Nanobody design against a GYD family protein from Geodermatophilaceae

Target sequence: MPRFVIFFAYTPETWGRMVEQPGDRTAAVRASAEAVGARLEALYWMLGEADGMVVLEAPDAQTAAAVTLTSASTGTVRSLGTHQLFDQDELQSVLARVRAGRAAFQAPGT

Starting nanobody, numbered sequentially along the chain: QVKLEESGGGLVQAGGSLRLSCAASGRISSIYLMGWFRQTPGKERELVAAIILADGSTHYADSVKGRFTISRDNAKSTVYLQMNSLKPEDTAVYYCAAVEIDIFNAYWGPGTQVTVSS

This is the structural model for those sequences.
Amino acid sequence: MPRFVIFFAYTPETWGRMVEQPGDRTAAVRASAEAVGARLEALYWMLGEADGMVVLEAPDAQTAAAVTLTSASTGTVRSLGTHQLFDQDELQSVLARVRAGRAAFQAPGT
Amino acid sequence: QVKLEESGGGLVQAGGSLRLSCAASGRISSIYLMGWFRQTPGKERELVAAIILADGSTHYADSVKGRFTISRDNAKSTVYLQMNSLKPEDTAVYYCAAVEIDIFNAYWGPGTQVTVSS
């Protein structure tokens, strides 16, 4: 199943509420992801422009977007980007297709 | 605060049935999803079933699909898990969870043991 990473940021108001209300956000994301057919692989928080990242397994980009937009639609977070991930074997498959495509452009009029 | 209380666990023979209940109390107005997780020793908790309270839509783990049914009684702020055709591999501690939408937190019940003997 394809993997996606989603970077997100909280509003300052959301940060304030999170300080007041510690809780299990990983379980919330896991349950919400599974409710739309995705699976939570990893969730981490960070400091900087992004406040966190979610790694999901999902059947397609529409499913990954549904996880992102569910939280973003509450006005508490915004998505900074969603990217499909490729492992090394998947990357090699992509590179093989690039080689085939380059061979097709090799020489006009052979 | 949200408080969750589970009931209905116990010992049952393979092929049998149990019904779990989870009552929610406290600040429940922001709860949008409730569900059941289970955990066996040495493994992480896994989601078993979930229900979106507003429209009643349900989701199930593949391992329980067709055997387990989640339902709700919004008037009592209670969800149920009907577990049919139980197998020894269903043996676990079952935890009720409630997900609130405001800051996307989950609350847990204390858990109830389900033991399926062969």

All structures and outcomes here come from computation, and no affinity has been measured.

Candidate 1. The binder mutations are Y to S at position 32, F to A at 104 and N to T at 105. The predicted outcome, relative to the starting design, is a large loss of binding. Originally, Y32 in CDR1 hydrogen-bonds to target S32. In CDR3, F104 rests on target A28, V29 and S32, and N105 hydrogen-bonds to the backbone of target Q21. The variant cannot be placed reliably, perhaps because removing two rings strips away too much contact surface. The starting nanobody remains the working design.

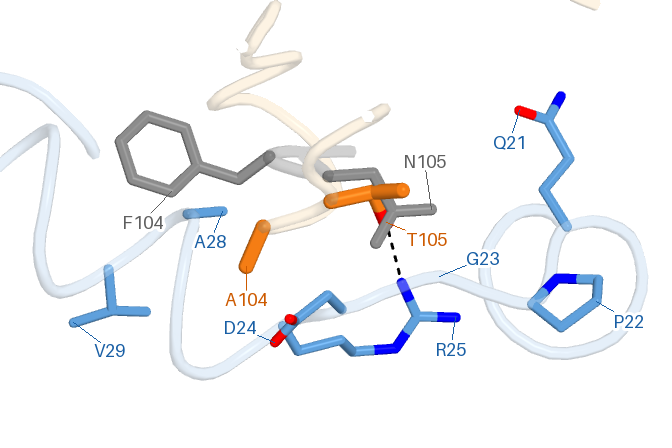
Binder N105T and F104A near target Q21, R25, A28 and V29, with old side chains gray, new ones orange and target residues blue. Each close-up shows one of several predicted models, with close polar atoms joined by dashes; the text counts only contacts that most of the models share.

Candidate 2. As a result of L to I at binder position 33 and I to L at 103, much of the predicted affinity is lost. L33 in CDR1 only grazes target A31 and A35, while I103 lies against target R17 and Q21. No dependable pose emerges. Both mutations merely move a branch point, so shape may matter as well as hydrophobicity.

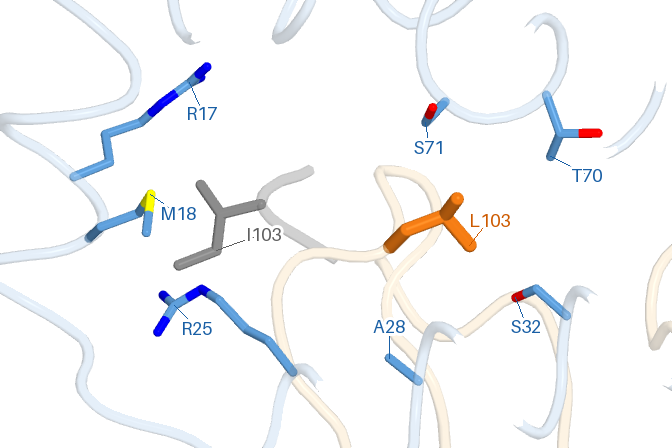
Binder I103L, overlaid on the earlier design's pose, near target R17, M18 and R25.

Candidate 3. Introduced into the working design, L to Y at position 33, I to R at 101 and A to S at 106 are predicted to loosen binding sharply. In CDR3, I101 contacts target T74, and A106 sits on target A27 and A28 while its backbone hydrogen-bonds to that of target D24. The variant's placement is uncertain. Added bulk, charge and polarity may all suit these largely nonpolar contacts poorly.

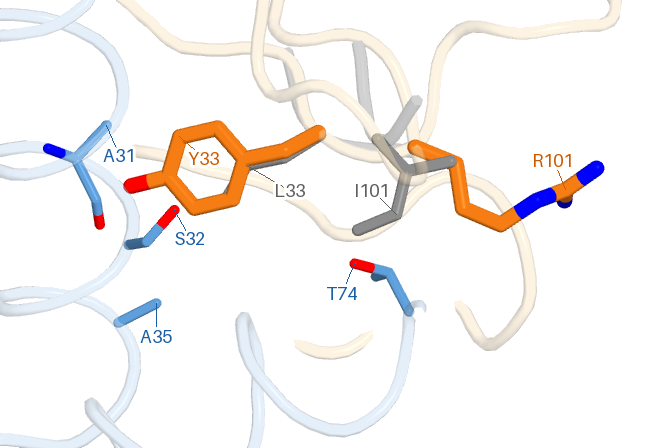
Binder L33Y and I101R, overlaid on the earlier design's pose, near target A31, S32, A35 and T74.

Candidate 4. The verdict on I to V at binder position 103 and N to V at 105 is essentially unchanged predicted binding. V103 still contacts target R17 and Q21, adds M18, and makes a backbone hydrogen bond to R25. V105 gives up the hydrogen bond to target Q21 but keeps the packing on G23 and R25. That bond therefore seems dispensable, or its loss is offset. Neither mutation is carried forward.

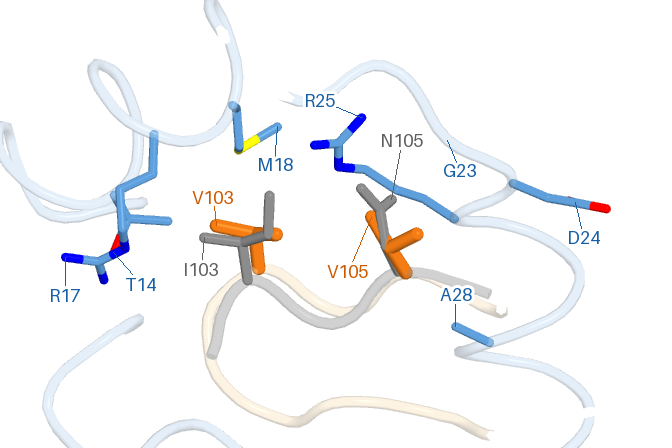
Binder N105V and I103V near target R17, M18, G23 and R25.

Candidate 5. For H to Y at binder position 59, F to W at 104 and N to V at 105, the predicted outcome against the working design is a gain. In CDR2, Y59 covers target E34 as well as the A35 that histidine touched. W104 leaves the phenylalanine's contacts for target S71, on another helix, and V105 lies on target G23 and R25. The larger rings plausibly cover more surface, though no mutation is tested alone. All three enter the working design.

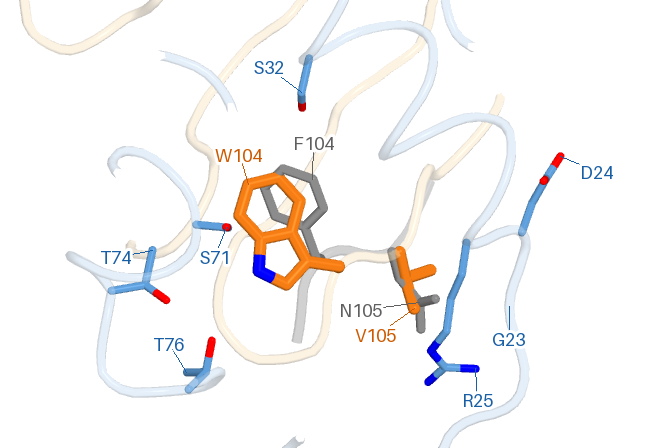
Binder F104W and N105V near target G23, R25, S71 and T76.

Candidate 6. With Y to T at binder position 59, I to Y at 103 and V to A at 105, predicted affinity falls steeply. In the working design, Y59 covers target E34 and A35, I103 fits against target R17, M18 and Q21, and V105 meets target G23 and R25. The variant has no trustworthy pose. Two side chains shrink, probably giving up contact, while a ring at 103 may crowd its neighbors.

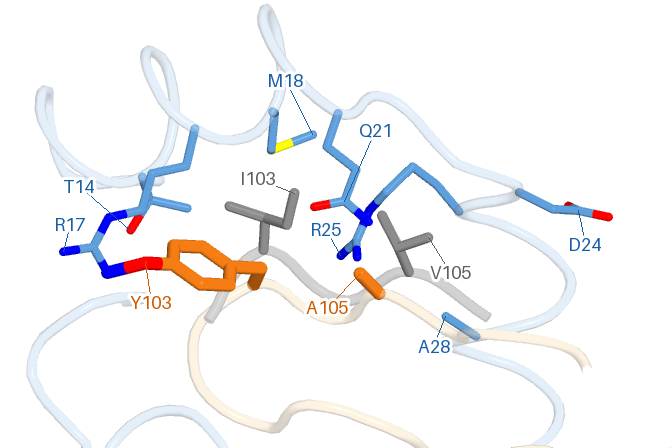
Binder I103Y and V105A near target R17, M18, Q21 and R25.

Candidate 7. Placed in the working design, E to D at position 100 and I to L at 101 tighten predicted binding. Neither acid at 100 makes a lasting target contact, and leucine touches target T74 just as isoleucine does. These contacts do not explain the gain. Binder W104, however, now reaches the target's strand residues Y10 and V77, suggesting that CDR3 settles a little differently. Both mutations are kept.

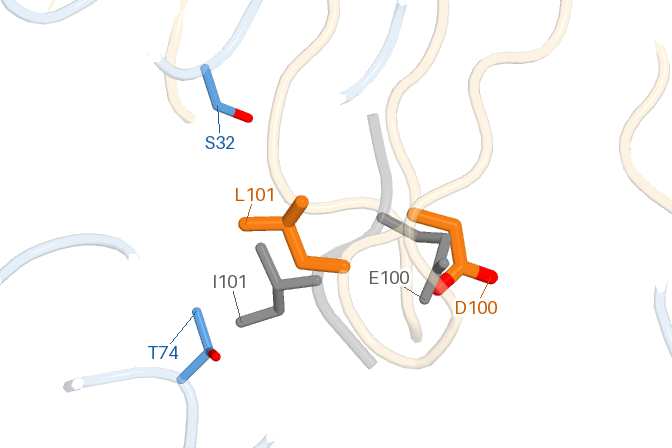
Binder I101L and E100D near target S32 and T74.

Candidate 8. The verdict on D to Q at binder position 102 and I to V at 103 is improved predicted binding. D102 makes a backbone hydrogen bond to target R17, whereas Q102 bonds to the backbone of target T74, a role that suits its longer, neutral amide. V103 preserves the packing on target R17 and Q21 and the backbone bond to R25. Binder L101 also gains target S32. The new contacts may account for the improvement, and both mutations join the working design.

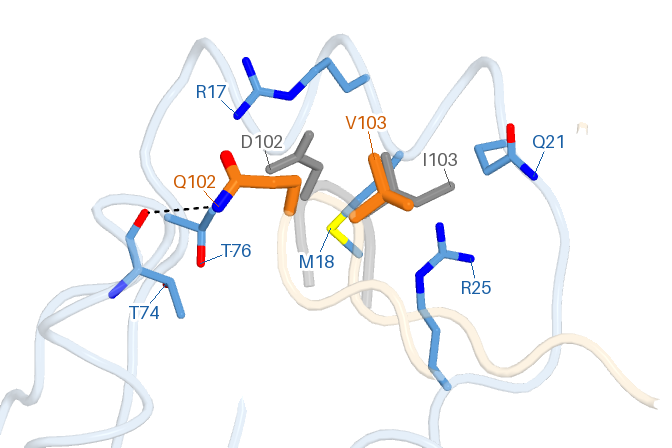
Binder I103V and D102Q near target R17, Q21, R25 and T74.

Candidate 9. For L to N at binder position 33, L to Y at 101 and V to L at 103, the computed outcome is a large loss relative to the working design. L33 rests on target A31, L101 spans target S32 and T74, and V103 meets target R17 and Q21. The variant's binding mode is unresolved. As in candidate 2, leucine at 103 accompanies a loss, but again position 33 changes too.

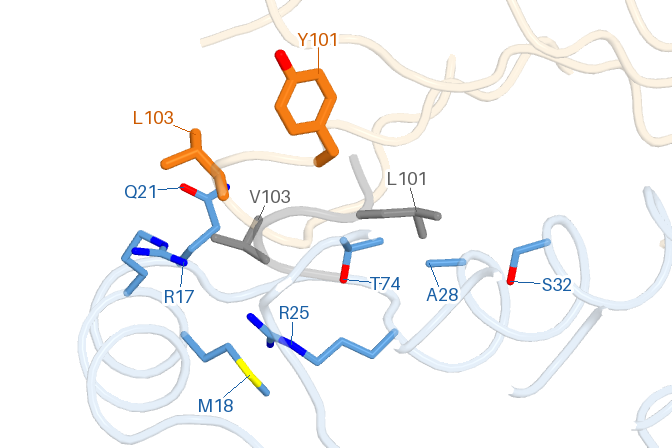
Binder V103L and L101Y, overlaid on the earlier design's pose, near target R17, Q21, S32 and T74.

Candidate 10. Following L to E at binder position 33 and Y to R at 59, predicted affinity drops greatly. The original side chains cover target A31, E34 and A35 along one helix, and no credible pose is found for their replacements. Arginine could in principle pair with target E34, but the alanines offer only methyl groups, which probably make poor neighbors for charges.

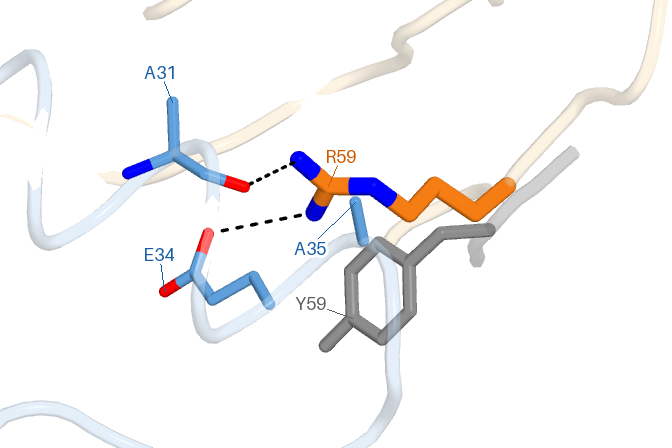
Binder Y59R near target A31, E34 and A35.

Candidate 11. Built into the working design, L to D at position 33 and V to L at 99 are expected to weaken binding severely. L33 and the CDR3 residue V99 lie on target A31 and A28, about one helical turn apart. The variant cannot be positioned with confidence. Aspartate would be costly to bury against alanine, and leucine may be too long at 99.

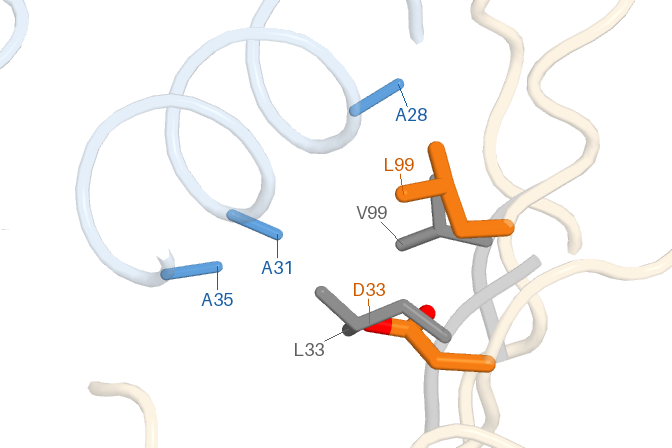
Binder V99L and L33D near target A28, A31 and A35.

Candidate 12. The verdict on Y to H at binder position 59, Q to D at 102 and W to L at 104 is greatly reduced predicted binding. H59 keeps target E34 and A35 and even bonds to the E34 backbone. D102 trades the bond to target T74 for a backbone bond to R17, and binder L101 loses target S32. W104 in the working design packs on target V29 and S71 and hydrogen-bonds to T76, while L104 touches only Y10. Losing the broad indole is a likely contributor, although the other two mutations also undo earlier changes.

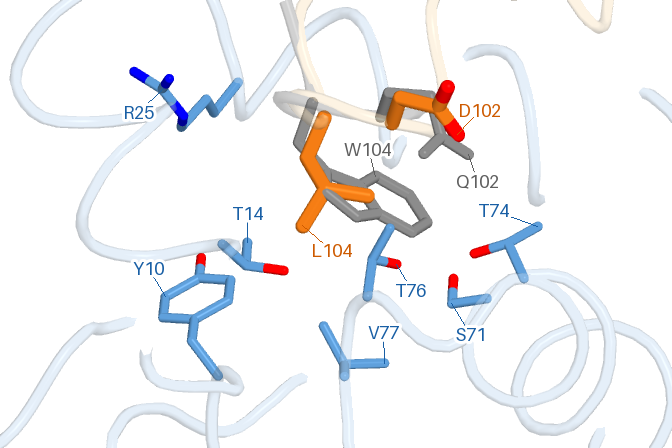
Binder W104L and Q102D near target Y10, S71, T74 and T76.

Candidate 13. With L to T at binder position 101 and Y to S at 107, the modelled outcome against the working design is a heavy loss. T101 retains target T74 but no longer reaches S32. In CDR3, Y107 hydrogen-bonds to target Q21, whereas the shorter serine finds no steady partner. Binder Q102 gains a backbone bond to target R17, but W104 loses target V29. The smaller side chains seem to loosen the loop's fit at several points.

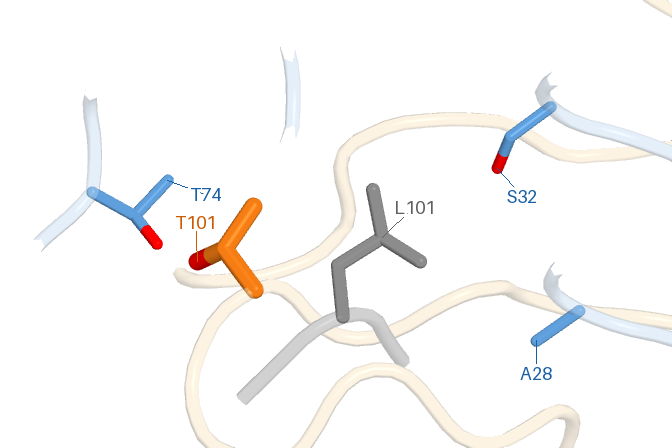
Binder L101T near target A28, S32 and T74.

Candidate 14. As a result of V to Y at binder position 99, L to H at 101 and Q to W at 102, predicted affinity is largely lost. The original residues pack on target A28, S32 and T74 and bond to the T74 backbone. The new contacts cannot be assigned reliably. Three rings in so short a stretch may overcrowd the loop.

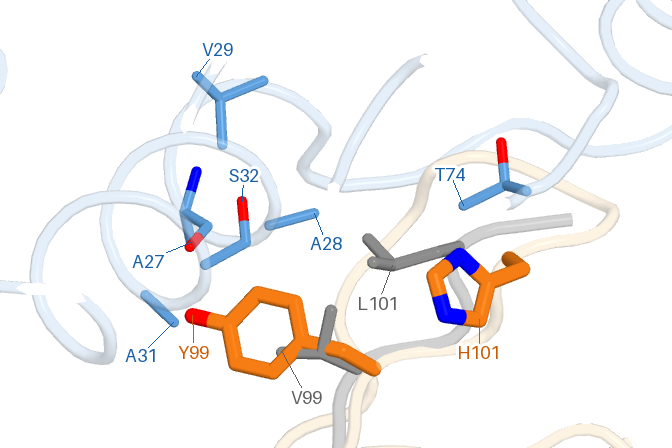
Binder L101H and V99Y, overlaid on the earlier design's pose, near target A28, S32 and T74.

Candidate 15. Introduced into the working design, L to R at position 33, L to V at 101 and V to M at 103 greatly loosen predicted binding. The contacts at stake are with target A31, with S32 and T74, and with R17 and Q21, respectively. No convincing pose results. Arginine may fit poorly against alanine, valine may fall short at 101, and methionine lacks the compact branching of valine at 103.

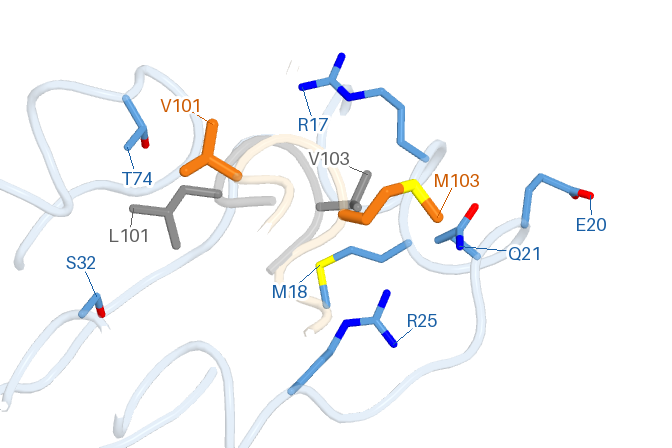
Binder V103M and L101V, overlaid on the earlier design's pose, near target R17, Q21, S32 and T74.

Candidate 16. The verdict on Y to D at binder position 32 and V to L at 105 is much weaker predicted binding. Y32 now only brushes target T70, while V105 fits against target G23 and R25. The variant's pose is uncertain. Leucine may crowd the target loop, or Y32 may support the binder's own structure, since its slight target contact explains little.

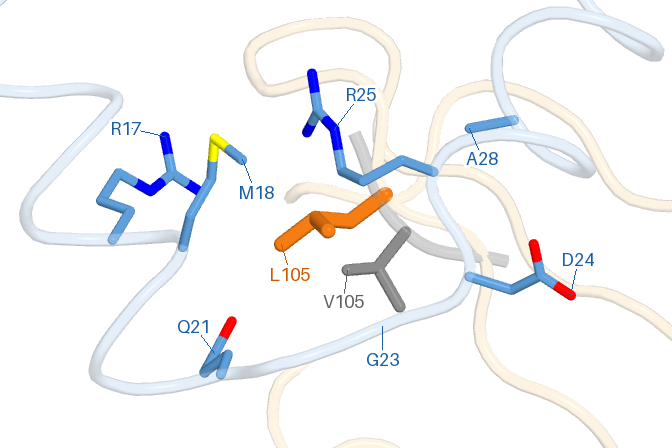
Binder V105L near target G23, D24 and R25.

The best design overall is candidate 8, which carries H59Y, E100D, I101L, D102Q, I103V, F104W and N105V. It is predicted to bind far better than the starting nanobody, with moderate confidence in the modelled interface.

Final sequence: QVKLEESGGGLVQAGGSLRLSCAASGRISSIYLMGWFRQTPGKERELVAAIILADGSTYYADSVKGRFTISRDNAKSTVYLQMNSLKPEDTAVYYCAAVDLQVWVAYWGPGTQVTVSS

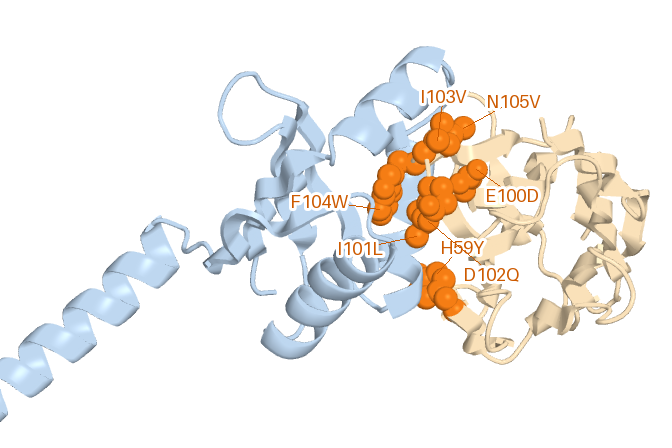
The final complex, with the target pale blue, the binder pale orange and side chains that differ from the start as orange spheres.

The predictions favor a binder whose CDR3 carries most of the interface. They favor valine at 99 against target A28, leucine at 101 across target S32 and T74, and glutamine at 102 bonding to the T74 backbone. Position 103 suits valine or isoleucine against target R17 and Q21. Position 104 suits tryptophan, which packs on target V29 and S71 and bonds to T76, and 105 suits valine against target G23 and R25. Binder A106 and framework W108 hydrogen-bond to target D24 and cover A27, while Y107 bonds to target Q21. Outside CDR3, binder L33, L47 and Y59 supply nonpolar and aromatic surface for target A31, E34 and A35.

The predictions disfavor charged or polar replacements for binder L33, larger residues at 99, rings, charges or shorter side chains at 101, and leucine, methionine or tyrosine at 103. They also disfavor shrinking the aromatics at 32, 59, 104 and 107. Because every candidate combines mutations, these preferences are inferred from groups of changes. Together they point to closely fitted, uncharged side chains on the target's helices, with hydrogen bonds to its loops and backbone.